The target was a DUF6514 family protein from Eubacteriales.

Target sequence: MQYLYRPNECQMTFQEAGARQVYGIDCYRRDRKDAPPVAQYRDVSIDRGEMDRLADRCNRGQLDPLQLEDVILDAIL

Starting nanobody, numbered sequentially along the chain: QVQLQESGGGLVQPGGSLRLSCAASGSIDSIDAAGWYRQAPGKQREPVAISKDADRERYAEPVKGRFTISRDNAQNKVYLQMNSLKPEDTAVYYCWLLDRREGFFSWGQGTQVTVSS

Predicted complex (target, then binder):
């Protein structure tokens, strides 16, 4: 079964930076694109490029969504 | 929802030390992972330190050996001990935490650290 990873987006307010877009990552089943994501992490980073690159790696590697949290945490440092 | 509050920032001379604290307000059973980011004027935000599960801590190269992340899981607090501070450490420092049950990263509002003669 194949999965599709995509960035997600919402807005947060920071004391020094004001309102900023914050990005996370969603995992969908490719055969059920209309269904809710099977895994979702929100508010991970203010850097859209970081989440885009992470999603690309997850897609190329066909990551199992049960491993998504560990991959996110390892990508931070 | 959990709210985070940083404290312990301020003005310090080069070579000095600061301890940043991050306290969670609201109800949270445990911190599965926590960390610190910083953003200096004119620079991109960068990760500083992360504490994963009980035994895994990692640091950005510029702060290794000088900064130590720690956690008090009973009180839902995260700390960053900053020693041998340098002018290049001047930044706004943000904490975050992850409660694995919720799938949310919670972020603090930031605290200013200024290292200057």
């Amino acid at each position: 079964m194949q999965y599709l990873y995509r960035p997600n987006e919402c807005q947060m307010t920071f004391q020094e930076a004001g309102a900023r877009q914050v990005y996370g990552i969603d995992c969908y089943r490719r055969d059920r694109k209309d269904a809710p994501p099977v895994a979702q992490y929100r508010d991970v980073s203010i850097d859209r490029g970081e989440m885009d690159r992470l999603a690309d790696r997850c897609n190329r590697g066909q990551l199992d969504p049960l491993q998504l949290e560990d991959v996110i945490l390892d990508a931070i440092l | 929802q959990v709210q985070l509050q940083e404290s312990g920032g301020g003005l310090v001379q080069p070579g000095g030390s600061l301890r940043l604290s991050c306290a969670a307000s609201g109800s949270i059973d445990s911190i599965d992972a926590a960390g610190w980011y910083r953003q200096a004027p004119g620079k991109q935000r960068e990760p500083v330190a992360i504490s994963k599960d009980a035994d895994r801590e990692r640091y950005a190269e510029p702060v290794k050996g000088r900064f130590t992340i720690s956690r008090d899981n009973a009180q839902n607090k995260v700390y960053l001990q900053m020693n041998s501070l340098k002018p290049e450490d001047t930044a706004v420092y943000y904490c975050w935490l992850l409660d694995r049950r919720e799938g949310f990263f919670s972020w603090g509002q930031g605290t200013q650290v200024t290292v200057s003669s």

All structures and binding effects were predicted from computer models of the interface, not measured.

## Design 1: Leu98→Asn + Phe105→Val

Both positions lay in the nanobody's CDR3. Leu98 rested against target Glu69, while Phe105 contacted target Asp43, Val44, Ile72 and Leu73 and made a backbone hydrogen bond with Arg42. The pair was predicted to impair binding, and no reliable pose emerged. Lost nonpolar surface was a plausible cause, though neither mutation could be singled out.

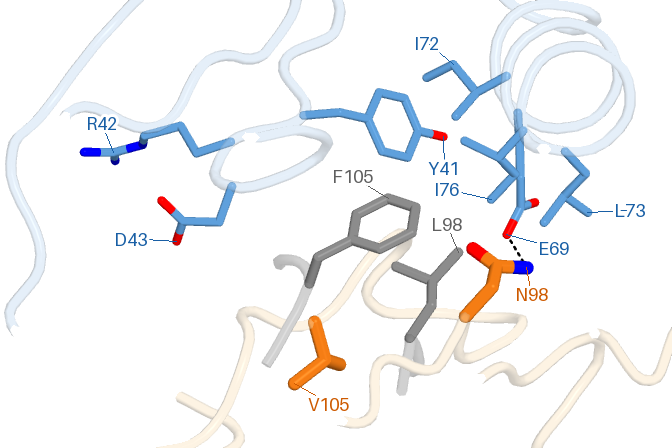
Leu98→Asn + Phe105→Val near target Arg42, Glu69, Ile72 and Leu73, with old side chains gray, new ones orange and target residues blue. Dashes in these pictures mark polar contacts in a single prediction; a bond that most other predictions lack is treated as absent in the text.

## Design 2: Lys52→Arg + Arg56→Lys

In CDR2, Lys52 touched target Leu73 and formed a salt bridge with Asp74; Arg56 had no stable partner. These swaps were predicted to improve binding, and the design became the current lead. Arg52 kept both contacts and added a bridge to target Asp70, while Lys56 stayed unengaged. Arginine's broad charged tip probably suited two acids a helical turn apart, although it was not tested alone.

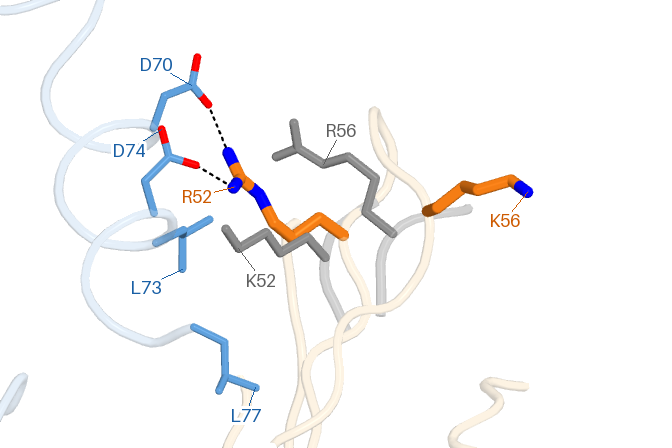
Lys52→Arg + Arg56→Lys with target Asp70, Leu73 and Asp74.

## Design 3: Arg58→Ile

Arg58 in CDR2 paired with target Asp74, lay against the terminal Leu77 and hydrogen-bonded to its backbone. Isoleucine was predicted to impair binding severely, leaving the complex without a dependable placement. A purely nonpolar side chain could make neither polar interaction, which may have explained the loss.

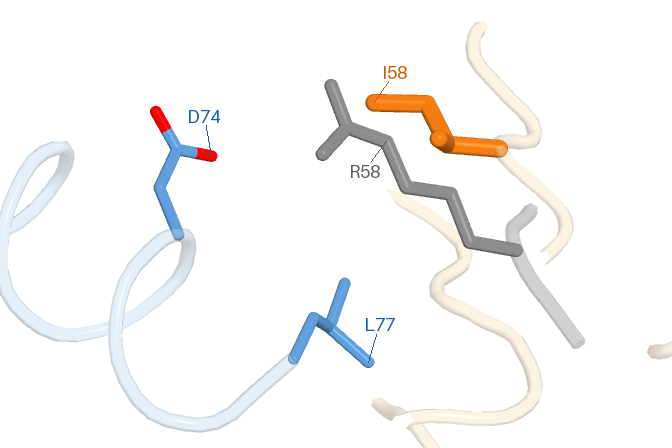
Arg58→Ile beside target Asp74 and Leu77.

## Design 4: Leu98→Ile + Phe104→Leu

In the current lead's CDR3, Leu98 touched target Tyr41, Glu69 and Leu73, and Phe104 leaned on Arg42. Together the mutations were predicted to impair binding greatly, and the model found no convincing pose. Both preserved hydrophobicity, so shape seemed the likelier problem, at either position or both.

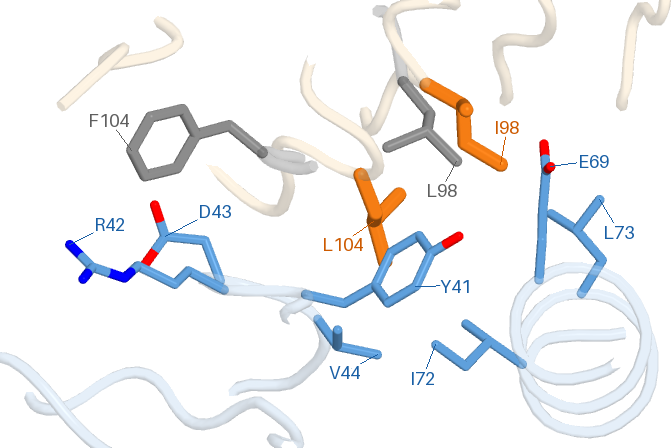
Leu98→Ile + Phe104→Leu near target Tyr41, Arg42, Glu69 and Leu73.

## Design 5: Arg58→Tyr + Gly103→Asp

Arg58 held target Asp74 and Leu77, while Gly103 in CDR3 made a backbone-to-backbone hydrogen bond with target Arg42. The combination was predicted to impair binding sharply, with no trustworthy pose. Tyrosine may have missed arginine's polar contacts, or aspartate may have disturbed a backbone arrangement that suited glycine.

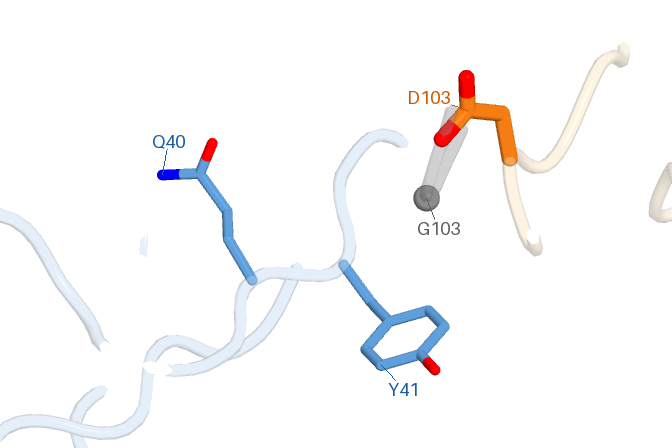
Gly103→Asp near target Gln40 and Tyr41, with the variant laid onto the earlier design's pose.

## Design 6: Asp32→Arg

Asp32 in CDR1 sat against target Glu69, placing two negative charges together. Reversing the charge was predicted to improve binding, so this became the current lead. Arg32 bridged to target Glu69 and Asp70, and framework Arg45 gained contacts with target Ser45 and Glu50. Relief of repulsion may have helped, but the additional contacts made the cause uncertain.

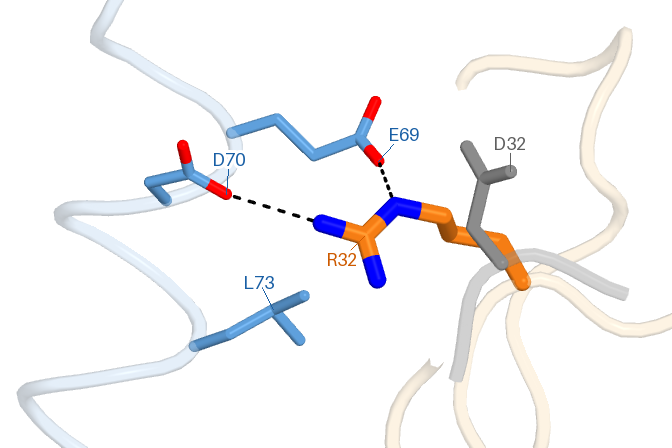
Asp32→Arg beside target Glu69, Asp70 and Leu73.

## Design 7: Ile50→Leu

Ile50 in CDR2 nestled against target Leu73, Ile76 and Leu77. Leucine was predicted to leave binding about unchanged and was not kept. Leu50 reached only Leu77, and a few contacts elsewhere disappeared, including the bridge from Arg32 to target Asp70. The contacts did not explain why those losses cost so little.

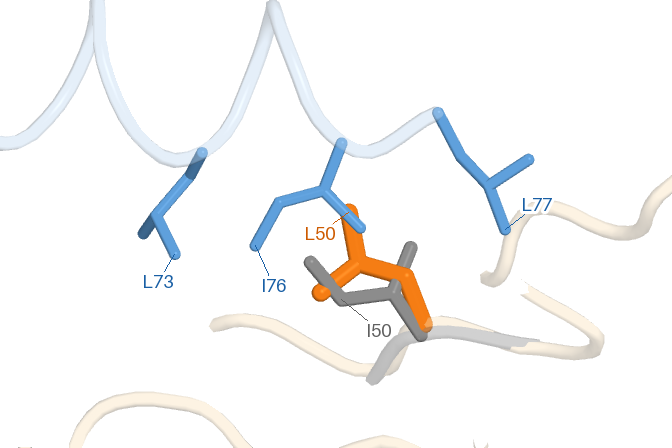
Ile50→Leu with target Leu73, Ile76 and Leu77.

## Design 8: Phe105→Arg

Phe105 lay among target Asp43, Val44, Ile72 and Leu73, its backbone bonded to Arg42. Arginine here was predicted to impair binding. It formed a salt bridge and a hydrogen bond with target Asp43 but gave up phenylalanine's other contacts. One ion pair was apparently poor compensation for uncovering a hydrophobic patch.

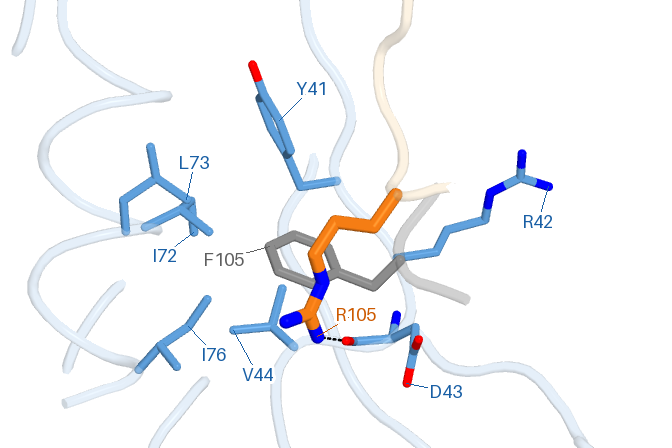
Phe105→Arg among target Arg42, Asp43, Val44, Ile72 and Leu73.

## Design 9: Arg58→Asn

Arg58 still engaged target Asp74 and Leu77. With asparagine, predicted binding stayed about level, and the current lead remained. Asn58 lost the salt bridge and the packing but preserved the hydrogen bond to Leu77's backbone. Given the isoleucine result, that bond seemed more important than the charge.

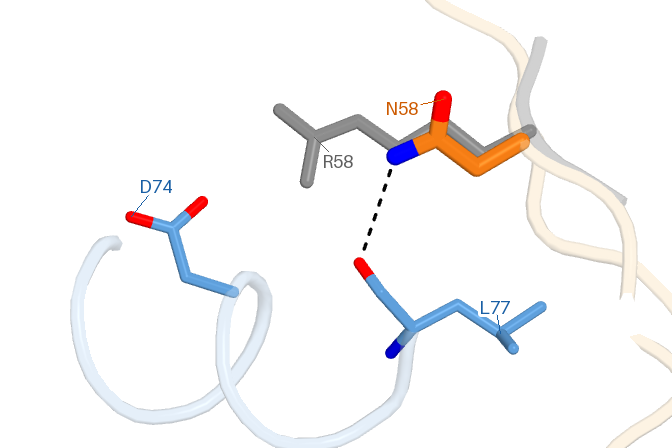
Arg58→Asn beside target Asp74 and Leu77.

## Design 10: Leu98→Phe

Leu98 now rested between target Tyr41 and Glu69. Phenylalanine was predicted to impair binding heavily, and no pose could be assigned with confidence. The ring may have been too bulky. Alongside the earlier pairs containing asparagine and isoleucine, this suggested a site particular about leucine's shape.

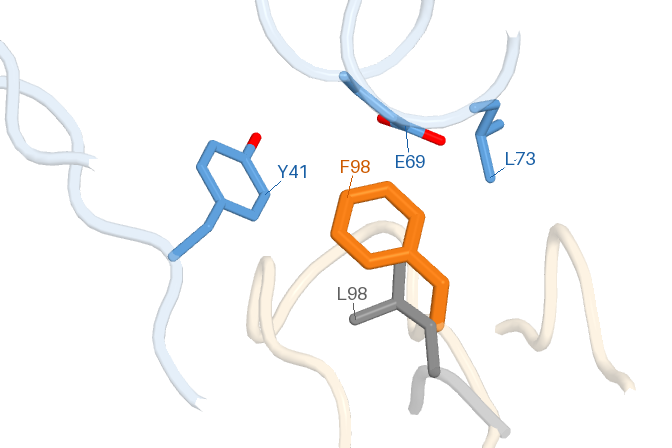
Leu98→Phe near target Tyr41, Glu69 and Leu73.

## Design 11: Phe104→Arg

Phe104 touched only target Arg42. The mutation was predicted to improve binding and was carried into the current lead. Arg104 stayed against Arg42 despite their like charges, and added packing and a salt bridge with target Asp43. That bridge probably outweighed the repulsion. Unlike position 105, this site could take a charge without sacrificing a hydrophobic patch.

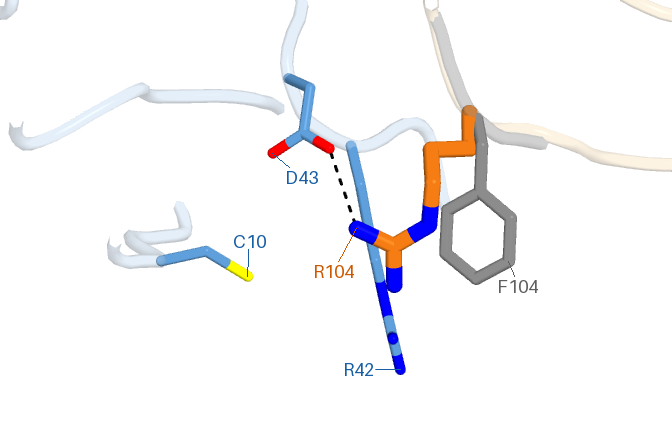
Phe104→Arg beside target Arg42 and Asp43.

## Design 12: Arg32→Val

Arg32 at this stage lay against target Glu69 and formed a salt bridge with it. Valine was predicted to make little difference to binding, so arginine stayed. Val32 only grazed Glu69. The bridge therefore looked dispensable, and the earlier gain may have owed more to removing aspartate.

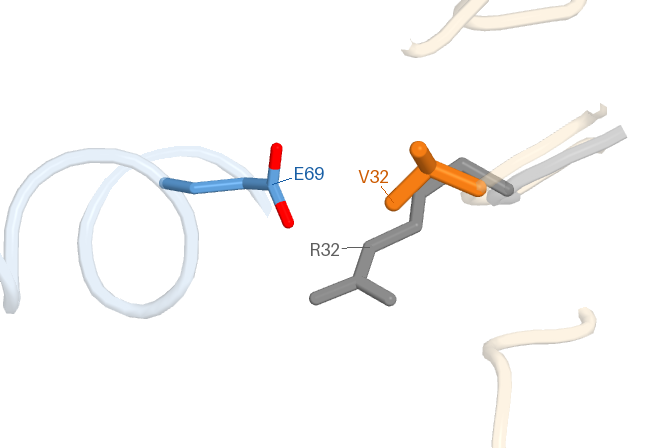
Arg32→Val next to target Glu69.

## Design 13: Lys56→Arg + Arg104→Lys

Lys56 had no lasting target contact, while Arg104 bridged to target Asp43 and sat close to Arg42. The exchange was predicted to improve binding and became the current lead. Lys104 kept the bridge without crowding Arg42, and Arg32 regained its bridge to target Asp70. The restored Arg56 made no steady contact, so reduced repulsion at position 104 was a plausible, though unisolated, explanation.

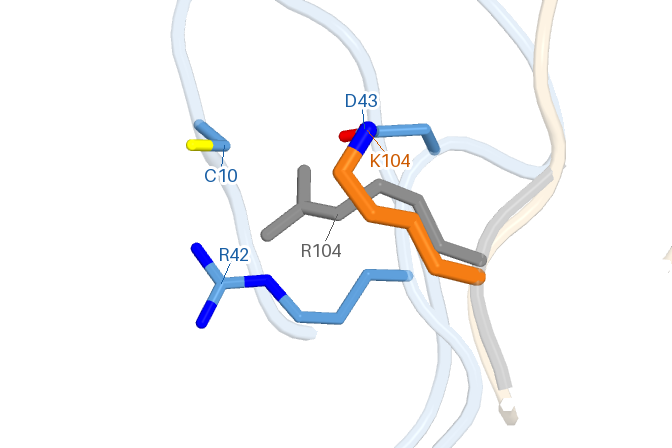
Arg104→Lys beside target Arg42 and Asp43.

## Design 14: Ala34→Val + Lys104→Arg

Ala34 in CDR1 had no consistent target partner, and Lys104 paired with target Asp43. This design was predicted to impair binding. Arg104 retained the bridge but again approached target Arg42, and Ile50 lost touch with target Ile76. Val34 remained out of contact. Either renewed repulsion or valine's bulk within the nanobody could have been responsible.

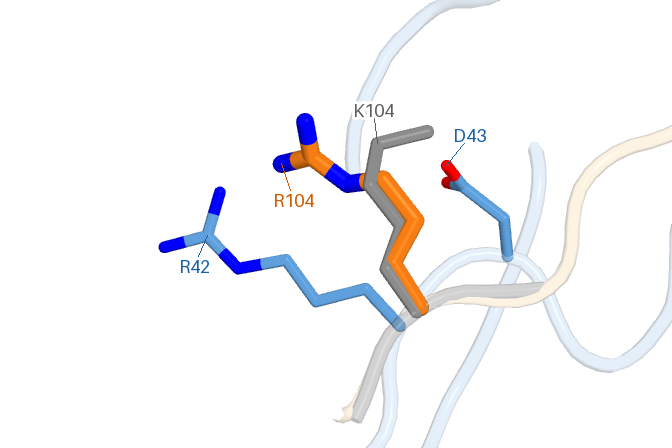
Lys104→Arg with target Arg42 and Asp43.

## Design 15: Arg58→Trp

In the current lead, Arg58 touched target Leu77 and bonded to its backbone, but no longer bridged to Asp74. Tryptophan was predicted to impair binding. Trp58 kept the packing without the hydrogen bond, while Tyr37 and Ile50 lost contacts with target Ile76 and Leu73, respectively. This again pointed to a well-placed hydrogen bond mattering more than bulk.

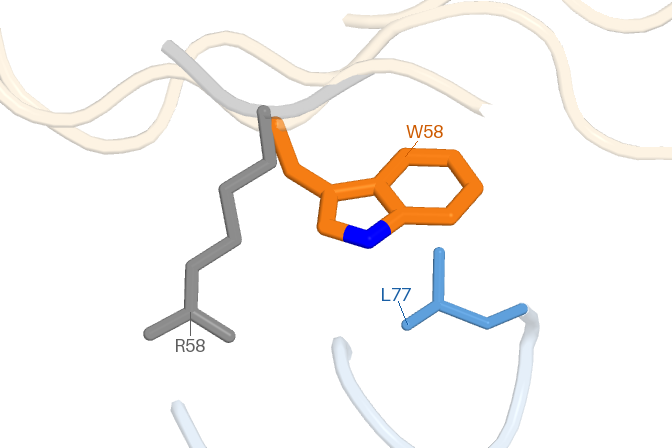
Arg58→Trp beside target Leu77, with the old binder laid onto the new pose.

## Design 16: Arg52→Ser + Phe105→Val

Arg52 spanned target Asp70 and Asp74 and touched Leu73; Phe105 covered target Val44, Ile72 and Leu73 beside Arg42 and Asp43. Shortening both was predicted to impair binding drastically, and no credible pose remained. Serine could not supply the salt bridges, and valine probably covered less of the patch, but their shares could not be separated.

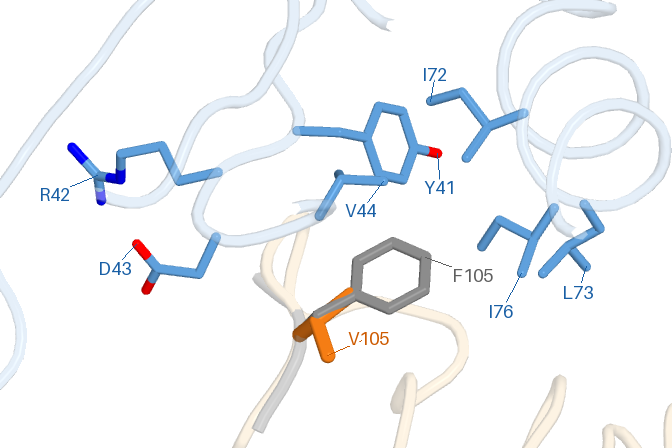
Phe105→Val near target Arg42, Val44, Ile72 and Leu73.

## Design 17: Arg32→Asp + Lys104→Arg

Arg32 bridged to target Glu69 and Asp70, and Lys104 to target Asp43. Predicted binding was essentially unchanged by the pair, which was not kept. Asp32 made no steady contact, while Arg104 bridged to Asp43 and neighboured Arg42. The nanobody's Arg100 picked up a salt bridge with target Glu69, perhaps compensating. The result cautioned against treating either Arg32 or Lys104 as essential.

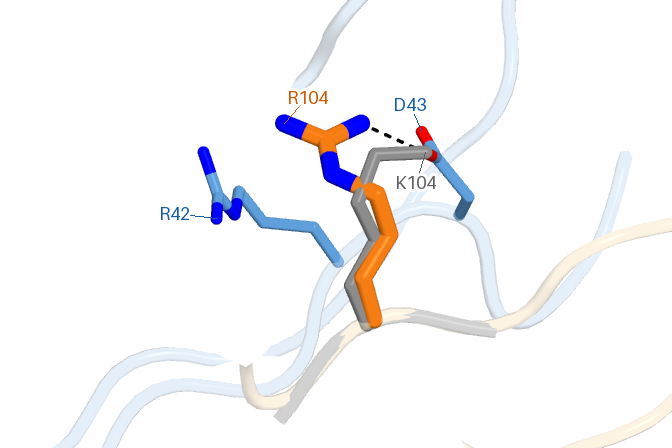
Lys104→Arg near target Arg42 and Asp43.

## What the predictions favored

The best overall was design 13, which differed from the start by Asp32→Arg + Lys52→Arg + Phe104→Lys. It had a confidently modelled interface and was predicted to improve binding greatly over the starting nanobody.

Final sequence: QVQLQESGGGLVQPGGSLRLSCAASGSIDSIRAAGWYRQAPGKQREPVAISRDADRERYAEPVKGRFTISRDNAQNKVYLQMNSLKPEDTAVYYCWLLDRREGKFSWGQGTQVTVSS

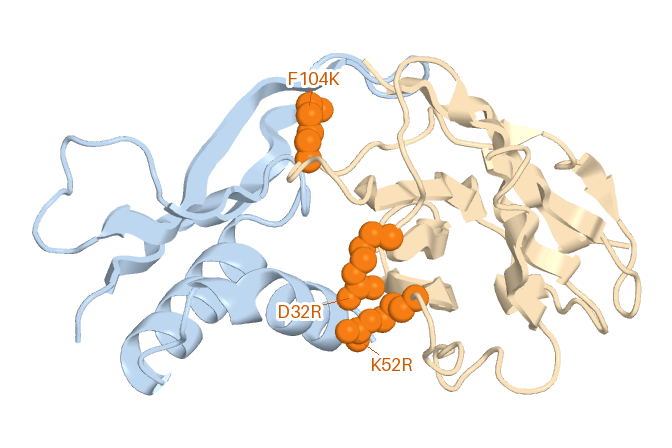
The whole final complex, with the target pale blue, the nanobody pale orange and side chains that differ from the start as orange spheres.

The predictions favored hydrophobic cover for the target's C-terminal residues Ile72, Leu73, Ile76 and Leu77. Nanobody Phe105 and Ile50 supplied it, with leucine tolerated at 50, alongside the untested Ala33, Tyr37, Pro47 and Trp96. Leu98 fitted against target Tyr41 and Glu69, and the backbones of Gly103 and Phe105 held target Arg42.

Around that core, the models preferred positive charges facing the target's acids: arginine at 52 for Asp70 and Asp74, and lysine or arginine at 104 for Asp43, with a tentative edge to lysine. Arginine at 32 suited Glu69, but that position proved forgiving. Position 58 did best with arginine or asparagine hydrogen-bonding to the backbone of target Leu77.

The predictions argued against nonpolar or aromatic residues at 58, replacing Leu98, and trading Phe105 for a charged or smaller side chain.